# Designing a Two-Helix Minibinder Against an Adenine Methyltransferase

Our target was an adenine methyltransferase, possibly one domain of a larger protein. Enzymes of this family transfer a methyl group to adenine bases.

Target sequence: MSNDLWATPPEVFNALDKEFCFGFDVCAEHETAKCPDYWTIEDDALSKYWPEDALSHIPGAGLIEMGALWVNPPYSNIKPWVEKAIEAQLNGRMTVMLVMCDPSVKWFSLAQKYASEIRFITDGRLAFIKNGVPQKGNNKGSVIFVFDPHRVSAGHVSFVTREALMTKGQINKLEVAA

The binder was a 71-residue minibinder that met the target through two helices.

Starting design: NDDDEERELEEQIRRKIRKLRELIKRHKGSPDNDEDSERRFRRQVFKLIRQIIRLRKKLWRMRLERKRREQ

Co-folded model of the target and the binder:
């Protein structure tokens, strides 16, 4: 009934951000947003046209379309978010979606049909953050869908361990200083 | 310290935005752009945009962390 937005662990986002360079977080809360440009529930991302509306404000350059879209949707109603991600892909905007690994449901089958890459997170569950507190992992594990506009339906399957993802996303002192 | 690092990031962002504007201005001022020139221009623009995004996120995160510590 109500959406239950759980924040992605920062290390997971950071690891993927090194690869995809996210410019916009389409499904955030103010305290947990992963990008400086983001939508909250009040913006109603599902009513937007993502290729033209998910724009970054860059002082001196105006509003421009930049970077991939980060999508961590409410798990109570994933299908419309998959539909929006596919719409964005088919109209030239890359999205990367983190959802539960539940391959027997219809929204998974729909995502699989268009995805460029399906990346399974293996050997452990992610601990999502609710109200600043890490939670125990979800029942079904997690999967990453990449909707690349240049690789529609390429369907590449890949795997990353939970530990490798978390390690890659850690901020260390030398990287911050560089 | 945080103030010095934040100022440095702001300056880096300003430099890259200036470079982006200069690159766009130079490209618009070229009367005969072939396919190779157009491809190089797009590549340079995308590279700068990605750098700006990364620096902007870093600065934004630093400001959020400072704000959290002050509470």

All structures and outcomes described here were computed from models of the interface; none was measured at the bench.

In the starting model, the binder's helix 2 did most of the work. Its W60 lay across the target loop A33, K34, C35 and P36. Next to it, K57 paired its charge with D17, hydrogen-bonded to the backbone of F22 and touched P36, while R56 formed a salt bridge with D37. R54 hydrogen-bonded to the backbone of K18, and K58 to that of V176. Further along, R50 and I53 met C21, and I53 and I49 reached M66. Helix 1 contributed less: I17 sat against I58 on a target strand, and R21 against G60 in a loop. This was our first baseline.

## 1. I49V/R56K/K57L/R61S

This mutant combined four helix 2 mutations, and it was predicted to destabilize the complex. The baseline stayed in place. Before the change, I49 touched M66, R56 paired with D37, K57 held D17 and F22, and R61 only grazed the target. The mutant gave no reliable binding arrangement, so its new contacts could not be read. K57L did remove a positive charge facing D17, but with four mutations together the blame could not be assigned.

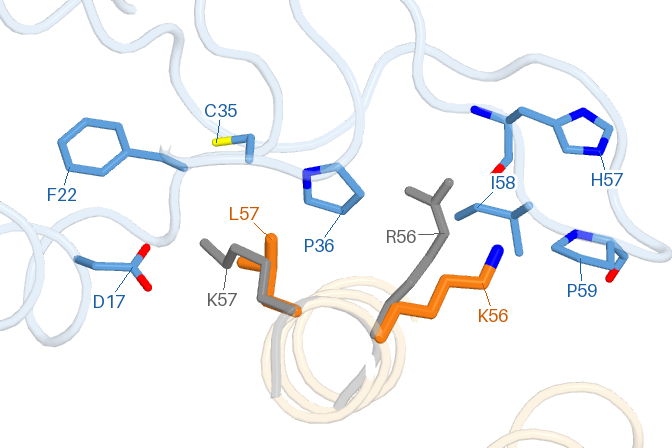
Close-up of R56K and K57L, with the old side chains gray, the new ones orange and target residues including D17, F22, P36 and H57 blue, the mutant laid onto the earlier design's pose. The close-ups each come from a single predicted structure, whose polar contacts are dashed; the text counts only contacts that most of the models share.

## 2. I53N/W60I

Two helix 2 mutations, I53N and W60I, were expected to reduce affinity severely, and the baseline was kept. I53 had rested on C21 and M66, and W60 had covered A33 through P36. No dependable pose came back for the mutant. Plausibly, changing two nonpolar contacts at once cost too much buried surface, though the pair did not show which mutation mattered more.

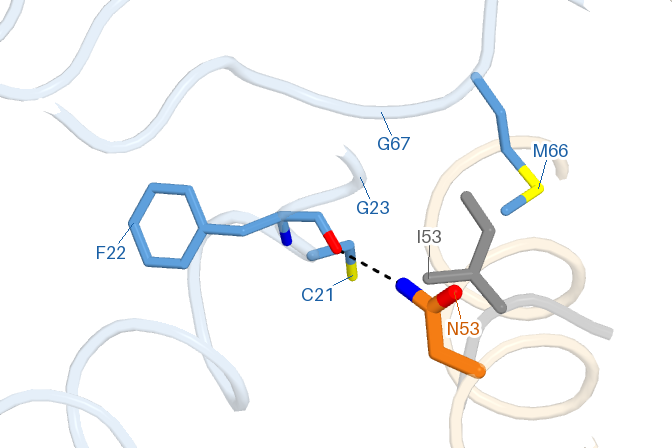
Close-up of I53N, with target residues C21, F22, G23, M66 and G67.

## 3. R15T/W60F

Here R15T on helix 1 joined W60F on helix 2, and the predicted effect was neutral. We did not carry the mutant forward. Residue 15 had no lasting target contact before or after. F60 still covered A33, C35 and P36, exchanging K34 for Y38. Nearby, K57 also reached F13 and C35, and R61 hydrogen-bonded to N14. Phenylalanine is smaller than tryptophan but still aromatic and nonpolar, which may be why the loop accepted it.

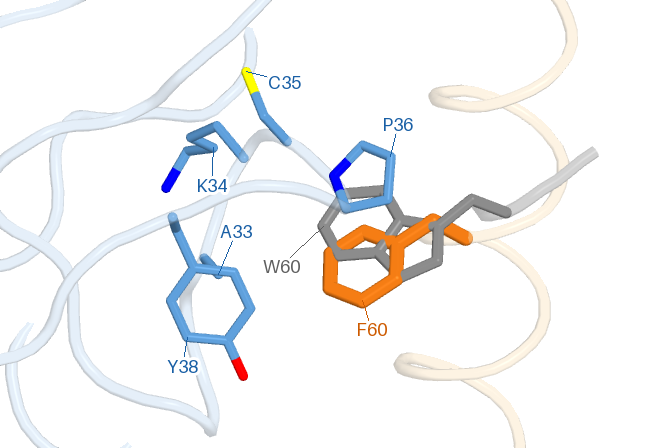
Close-up of W60F, with target residues A33, K34, C35, P36 and Y38.

## 4. I49K/L64R

The mutations I49K and L64R, both on helix 2, outperformed the baseline in silico, and this mutant became the new baseline. K49 kept the contact with M66 and added a hydrogen bond to the backbone of E65. R64, where leucine had made no lasting contact, hydrogen-bonded to the backbone of H30. I17 also reached A61, and R42 reached H150. A likely reason is that both new side chains could hydrogen-bond where the old nonpolar ones could not. Their separate shares remained unknown.

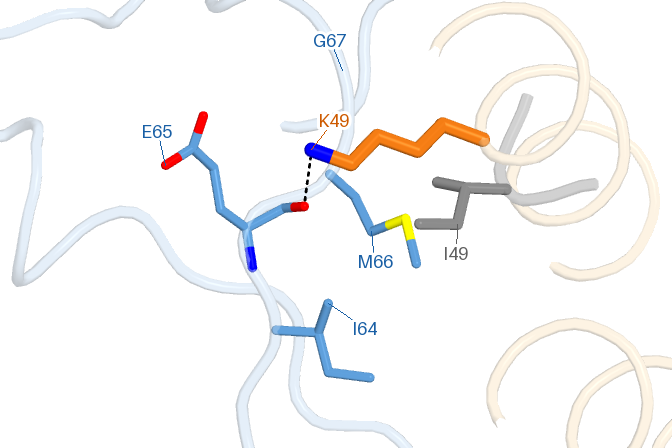
Close-up of I49K, with target residues I64, E65, M66 and G67.

## 5. K57M/W60I

With K57M and W60I together, no real change in affinity was expected, and the baseline remained. M57 gave up the D17 salt bridge and the F22 hydrogen bond, but lay against K34, C35 and P36. I60 kept only P36 from tryptophan's wider footprint. Elsewhere, F46 met F20, while I53 lost C21 and R56 lost a hydrogen bond to the backbone of H57. Methionine's nonpolar contacts may have offset the lost charge pairing.

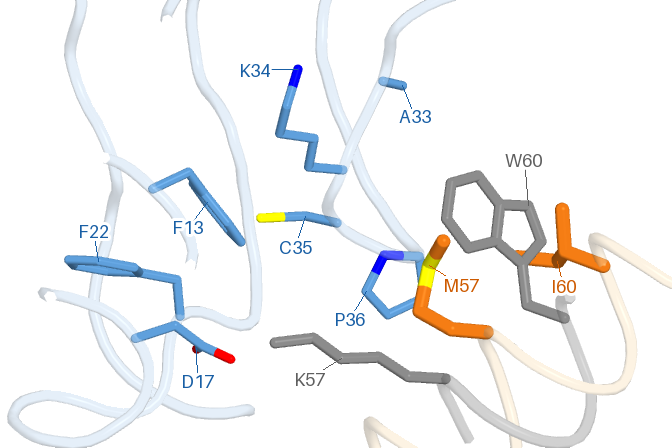
Close-up of K57M and W60I, with target residues F13, D17, F22, A33, K34, C35 and P36.

## 6. K49A/R50K

K49A and R50K, neighbors on helix 2, were predicted to destabilize the complex strongly. The baseline was unchanged. A49 still touched M66 but lost the hydrogen bond to E65's backbone. K50 stayed on C21 but lost its hydrogen bond to the backbone of K18. The binder also shifted: I17 moved from A61 and I64 toward P59, and R21 let go of A61's backbone. Alanine's side chain cannot hydrogen-bond, which probably contributed, but R50K could not be separated from it.

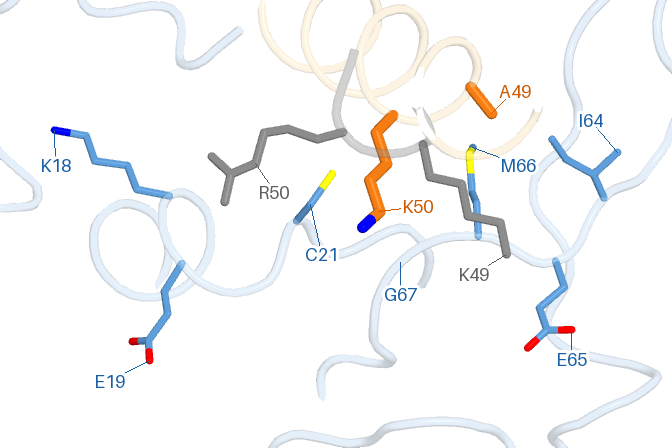
Close-up of K49A and R50K, with target residues K18, E19, C21, I64, E65, M66 and G67.

## 7. I17Q/W60F

I17Q on helix 1, paired with W60F on helix 2, was expected to enhance affinity, and the mutant became the new baseline. Q17 kept I58 and gained P59, but left A61 and I64. F60 held the same four loop residues as tryptophan. R21 switched its backbone hydrogen bond from A61 to P59 and met G60, while I53 added G23. R42 lost H150, and R50 lost its hydrogen bond to K18. With contacts both won and lost, the tally did not clearly explain the gain.

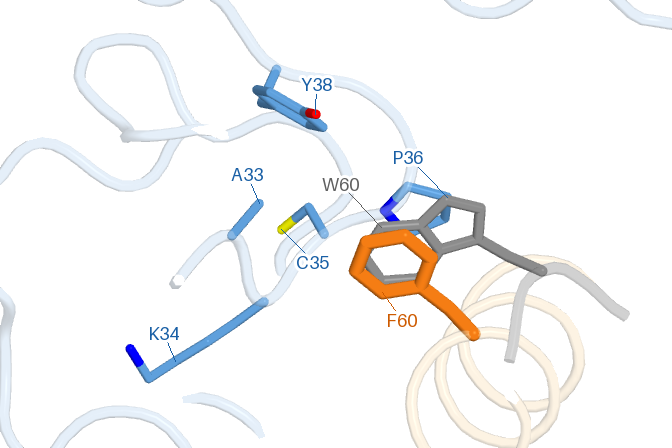
Close-up of W60F, with target residues A33, K34, C35, P36 and Y38.

## 8. I52Y/R54A/R56W/K57F

For these four helix 2 mutations, the predicted effect was strongly negative, so the baseline held. Previously I52 touched M66, R54 touched C21, R56 paired with D37 and rested on P36, and K57 paired with D17. The mutant yielded no trustworthy pose. Replacing R56 and K57 with uncharged aromatics removed two positive charges beside two acids, a probable contributor, although I52Y and R54A changed too.

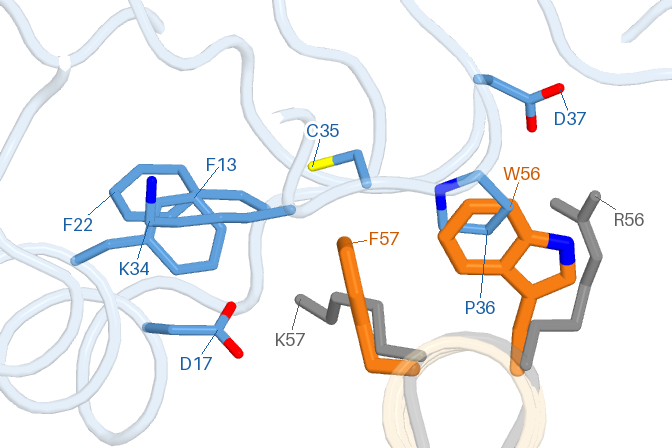
Close-up of K57F and R56W, with target residues F13, D17, F22, K34, C35, P36 and D37, the mutant laid onto the earlier design's pose.

## 9. E38T/R54N

E38T and R54N, again on helix 2, left the predicted affinity essentially unchanged. The baseline stayed. Residue 38 had no lasting contact with either side chain. At 54, arginine had rested on C21, and the shorter asparagine only brushed it. That contact was probably a minor one.

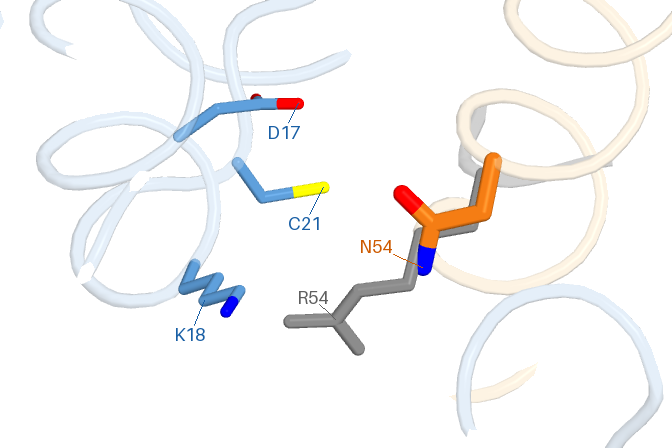
Close-up of R54N, with target residues D17, K18 and C21.

## 10. L20M/R50A/R56Y/E65S

This mutant joined L20M on helix 1 to R50A, R56Y and E65S on helix 2, and it underperformed in silico by a wide margin. We kept the baseline. Y56 gained H57, I58 and P59, including a hydrogen bond to H57's backbone, but lost the salt bridge with D37. M20 lost I58, A50 merely skimmed C21, and S65 lost a marginal touch on V176. The binder shifted, and R21 lost P59 and G60. Tyrosine's lack of positive charge near D37 may have hurt, but the four mutations remained entangled.

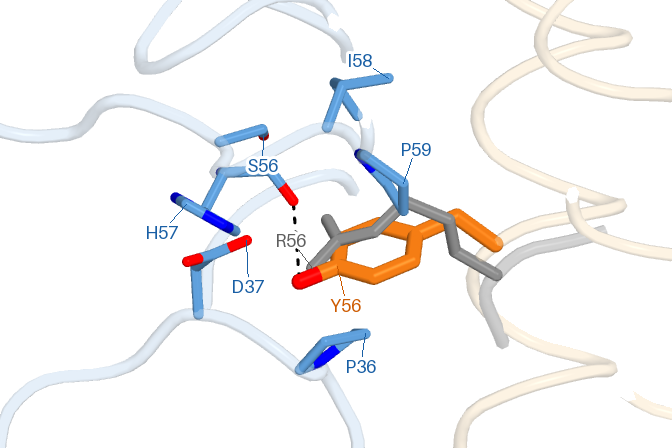
Close-up of R56Y, with target residues P36, D37, S56, H57, I58 and P59.

## 11. I53T/R66M

I53T and R66M, both on helix 2, were predicted to destabilize the complex heavily, and the baseline was retained. I53 had touched C21, G23 and M66, whereas R66 had no lasting contact. No credible pose emerged. The old contacts did not settle which mutation was responsible.

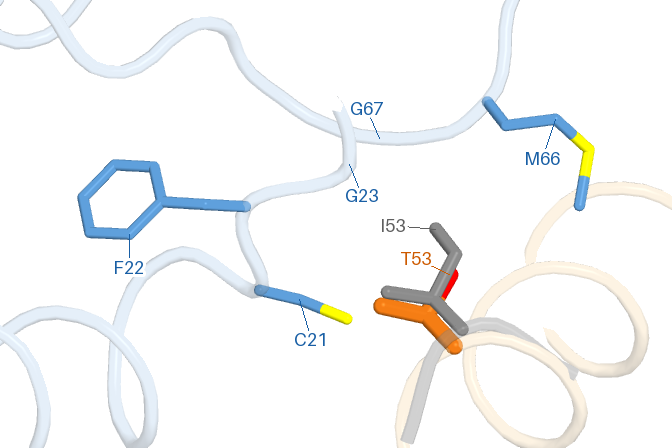
Close-up of I53T, with target residues C21, F22, G23, M66 and G67, the mutant laid onto the earlier design's pose.

## 12. K57F/E65F

With K57F and E65F on helix 2, affinity was expected to fall sharply; the baseline survived. F57 exchanged D17 and F22 for K34, C35 and P36. F65 lost the faint contact with V176. The binder shifted, bringing I13 and R14 onto P59 while R21 lost P59 and G60. Losing the lysine charge was not a sufficient explanation, because K57M had lost it at no predicted cost.

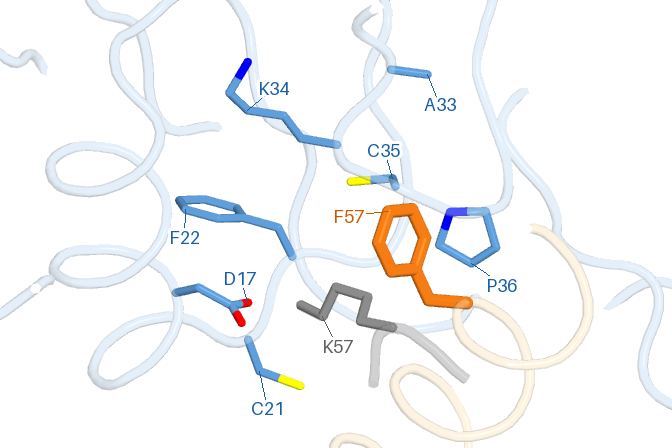
Close-up of K57F, with target residues D17, C21, F22, A33, K34, C35 and P36.

## 13. R21A/S37A/I53T/R54N

R21A on helix 1 was combined with S37A, I53T and R54N on helix 2. The mutant was predicted to stabilize the complex and became the new baseline. A21 kept G60 and A61 but lost the hydrogen bond to P59's backbone. T53 kept C21 and gave up G23 and M66. N54 had only slight contact with D17 and C21, and residue 37 had none. R64 gained a hydrogen bond to A33's backbone, while F60 lost K34. On balance contacts were lost, so they did not explain the improvement.

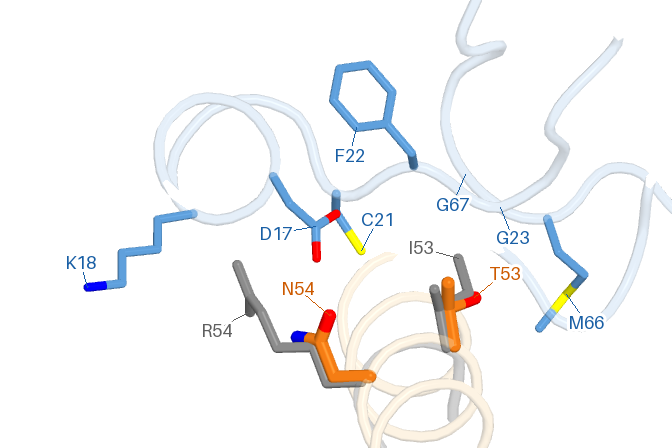
Close-up of I53T and R54N, with target residues D17, K18, C21, F22, G23, M66 and G67.

## 14. R15T/K47M

R15T on helix 1 and K47M on helix 2 together had a strongly negative predicted effect. The baseline stood. Neither original residue had a lasting target contact, and the mutant produced no reliable pose. The contacts offered no explanation. R15T had been neutral beside W60F, which cast some suspicion on K47M without proving it.

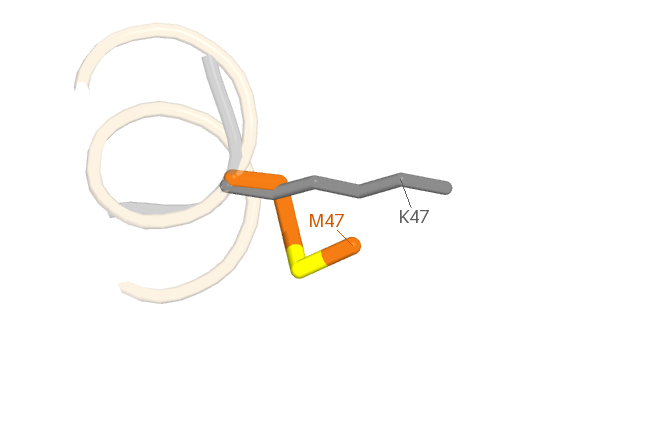
Close-up of K47M, with no target residue close enough to be drawn, the mutant laid onto the earlier design's pose.

## 15. E5R/R39A/N54R/K58A

E5R on helix 1, with R39A, N54R and K58A on helix 2, was expected to leave affinity about level, and the baseline was not replaced. R54 regained C21 and a hydrogen bond to K18's backbone. A58 lost a glancing contact with E175. Residues 5 and 39 stayed clear of the target, and K57 added F13. The recovered arginine contacts seemed to bring little net benefit in this setting.

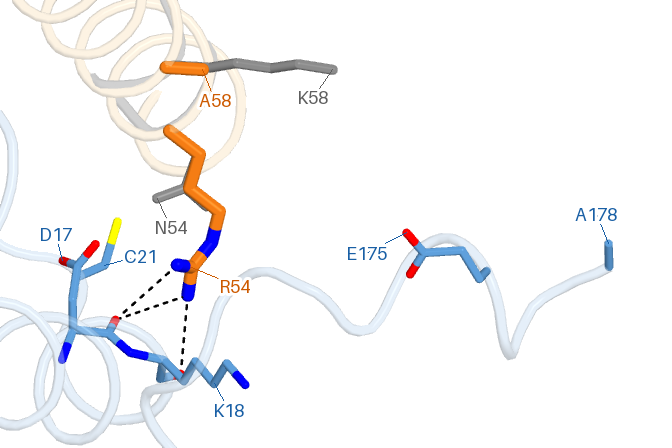
Close-up of N54R and K58A, with target residues D17, K18, C21, E175 and A178.

## 16. R50N/T53N/K58L/F60M

These four helix 2 mutations matched the baseline in silico, so it stayed. N50 still rested on C21. N53 exchanged C21 for a hydrogen bond to M66's backbone. L58 barely met L174 and E175. M60 lay on K34, C35 and P36, losing A33. Methionine is nonpolar like phenylalanine, which may be why the loop tolerated it.

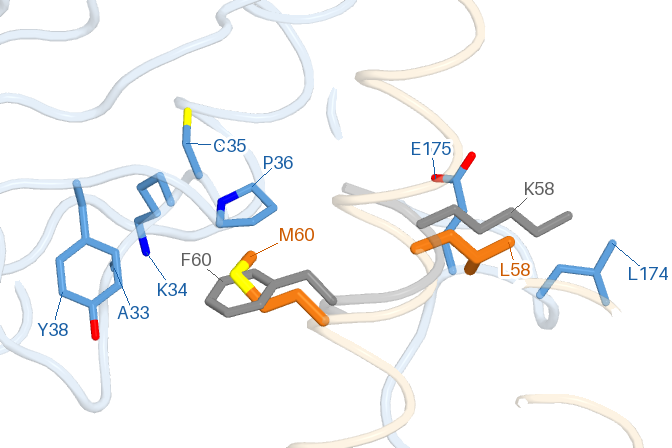
Close-up of F60M and K58L, with target residues A33, K34, C35, P36, Y38, L174 and E175.

## 17. I24Y/K57E

I24Y on helix 1 and K57E on helix 2 were predicted to destabilize the complex greatly, and the baseline was left standing. Y24 moved onto M66, where isoleucine had grazed A61 and I64. E57 lost D17 and F22 altogether, and the binder adopted a different pose. A negative side chain facing the acidic D17 would be expected to repel it, though I24Y may also have contributed.

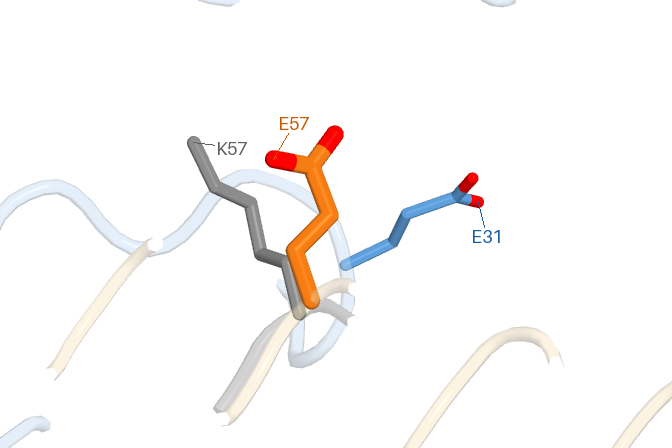
Close-up of K57E, with target residue E31 and the old binder laid onto the new pose.

## The final design

The best design overall was the R21A/S37A/I53T/R54N mutant, which also carried I49K, L64R, I17Q and W60F. It was predicted to bind far better than the starting design.

Final sequence: NDDDEERELEEQIRRKQRKLAELIKRHKGSPDNDEDAERRFRRQVFKLKRQITNLRKKLFRMRRERKRREQ

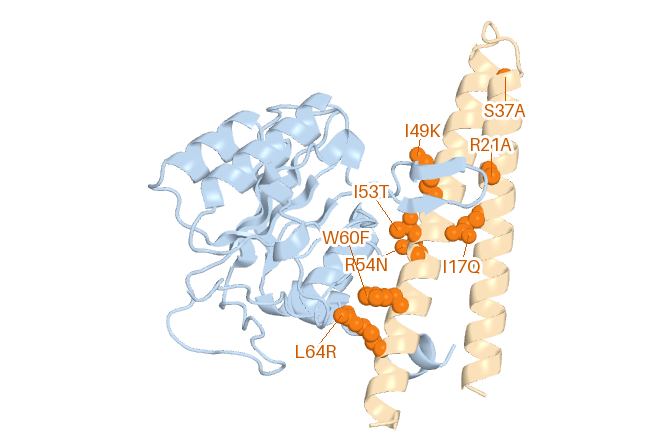
The whole final complex, with the target pale blue, the binder pale orange and the side chains that differ from the start shown as orange spheres.

## What this target wants from a binder

The predictions favor a helix 2 that carries most of the interface. At position 60, they favor a nonpolar side chain against the A33 to P36 loop. Phenylalanine served in the final design, and methionine or isoleucine was tolerated in combination.

At 57, lysine suits D17 and the backbone of F22. Methionine was tolerated, but mutants with leucine, phenylalanine or glutamate fared worse, so the safest course is to keep lysine and avoid an acid. At 56, arginine pairs with D37. Every mutant that replaced it did worse, always alongside other mutations.

At 49, a long side chain able to hydrogen-bond near E65 and M66 looks favorable, as does arginine at 64 near H30 to A33. Both arrived together, so their individual value is uncertain. Position 50 needs contact with C21 more than it needs charge, since asparagine was tolerated. Position 53 depends on context: threonine appeared in both a failed and an improved mutant. Position 54 is permissive.

On helix 1, glutamine at 17 and alanine at 21 fit beside I58 to A61, though neither was tested alone. Finally, residues without target contacts still deserve caution: R15T/K47M was predicted to be highly damaging, and the interface could not say why.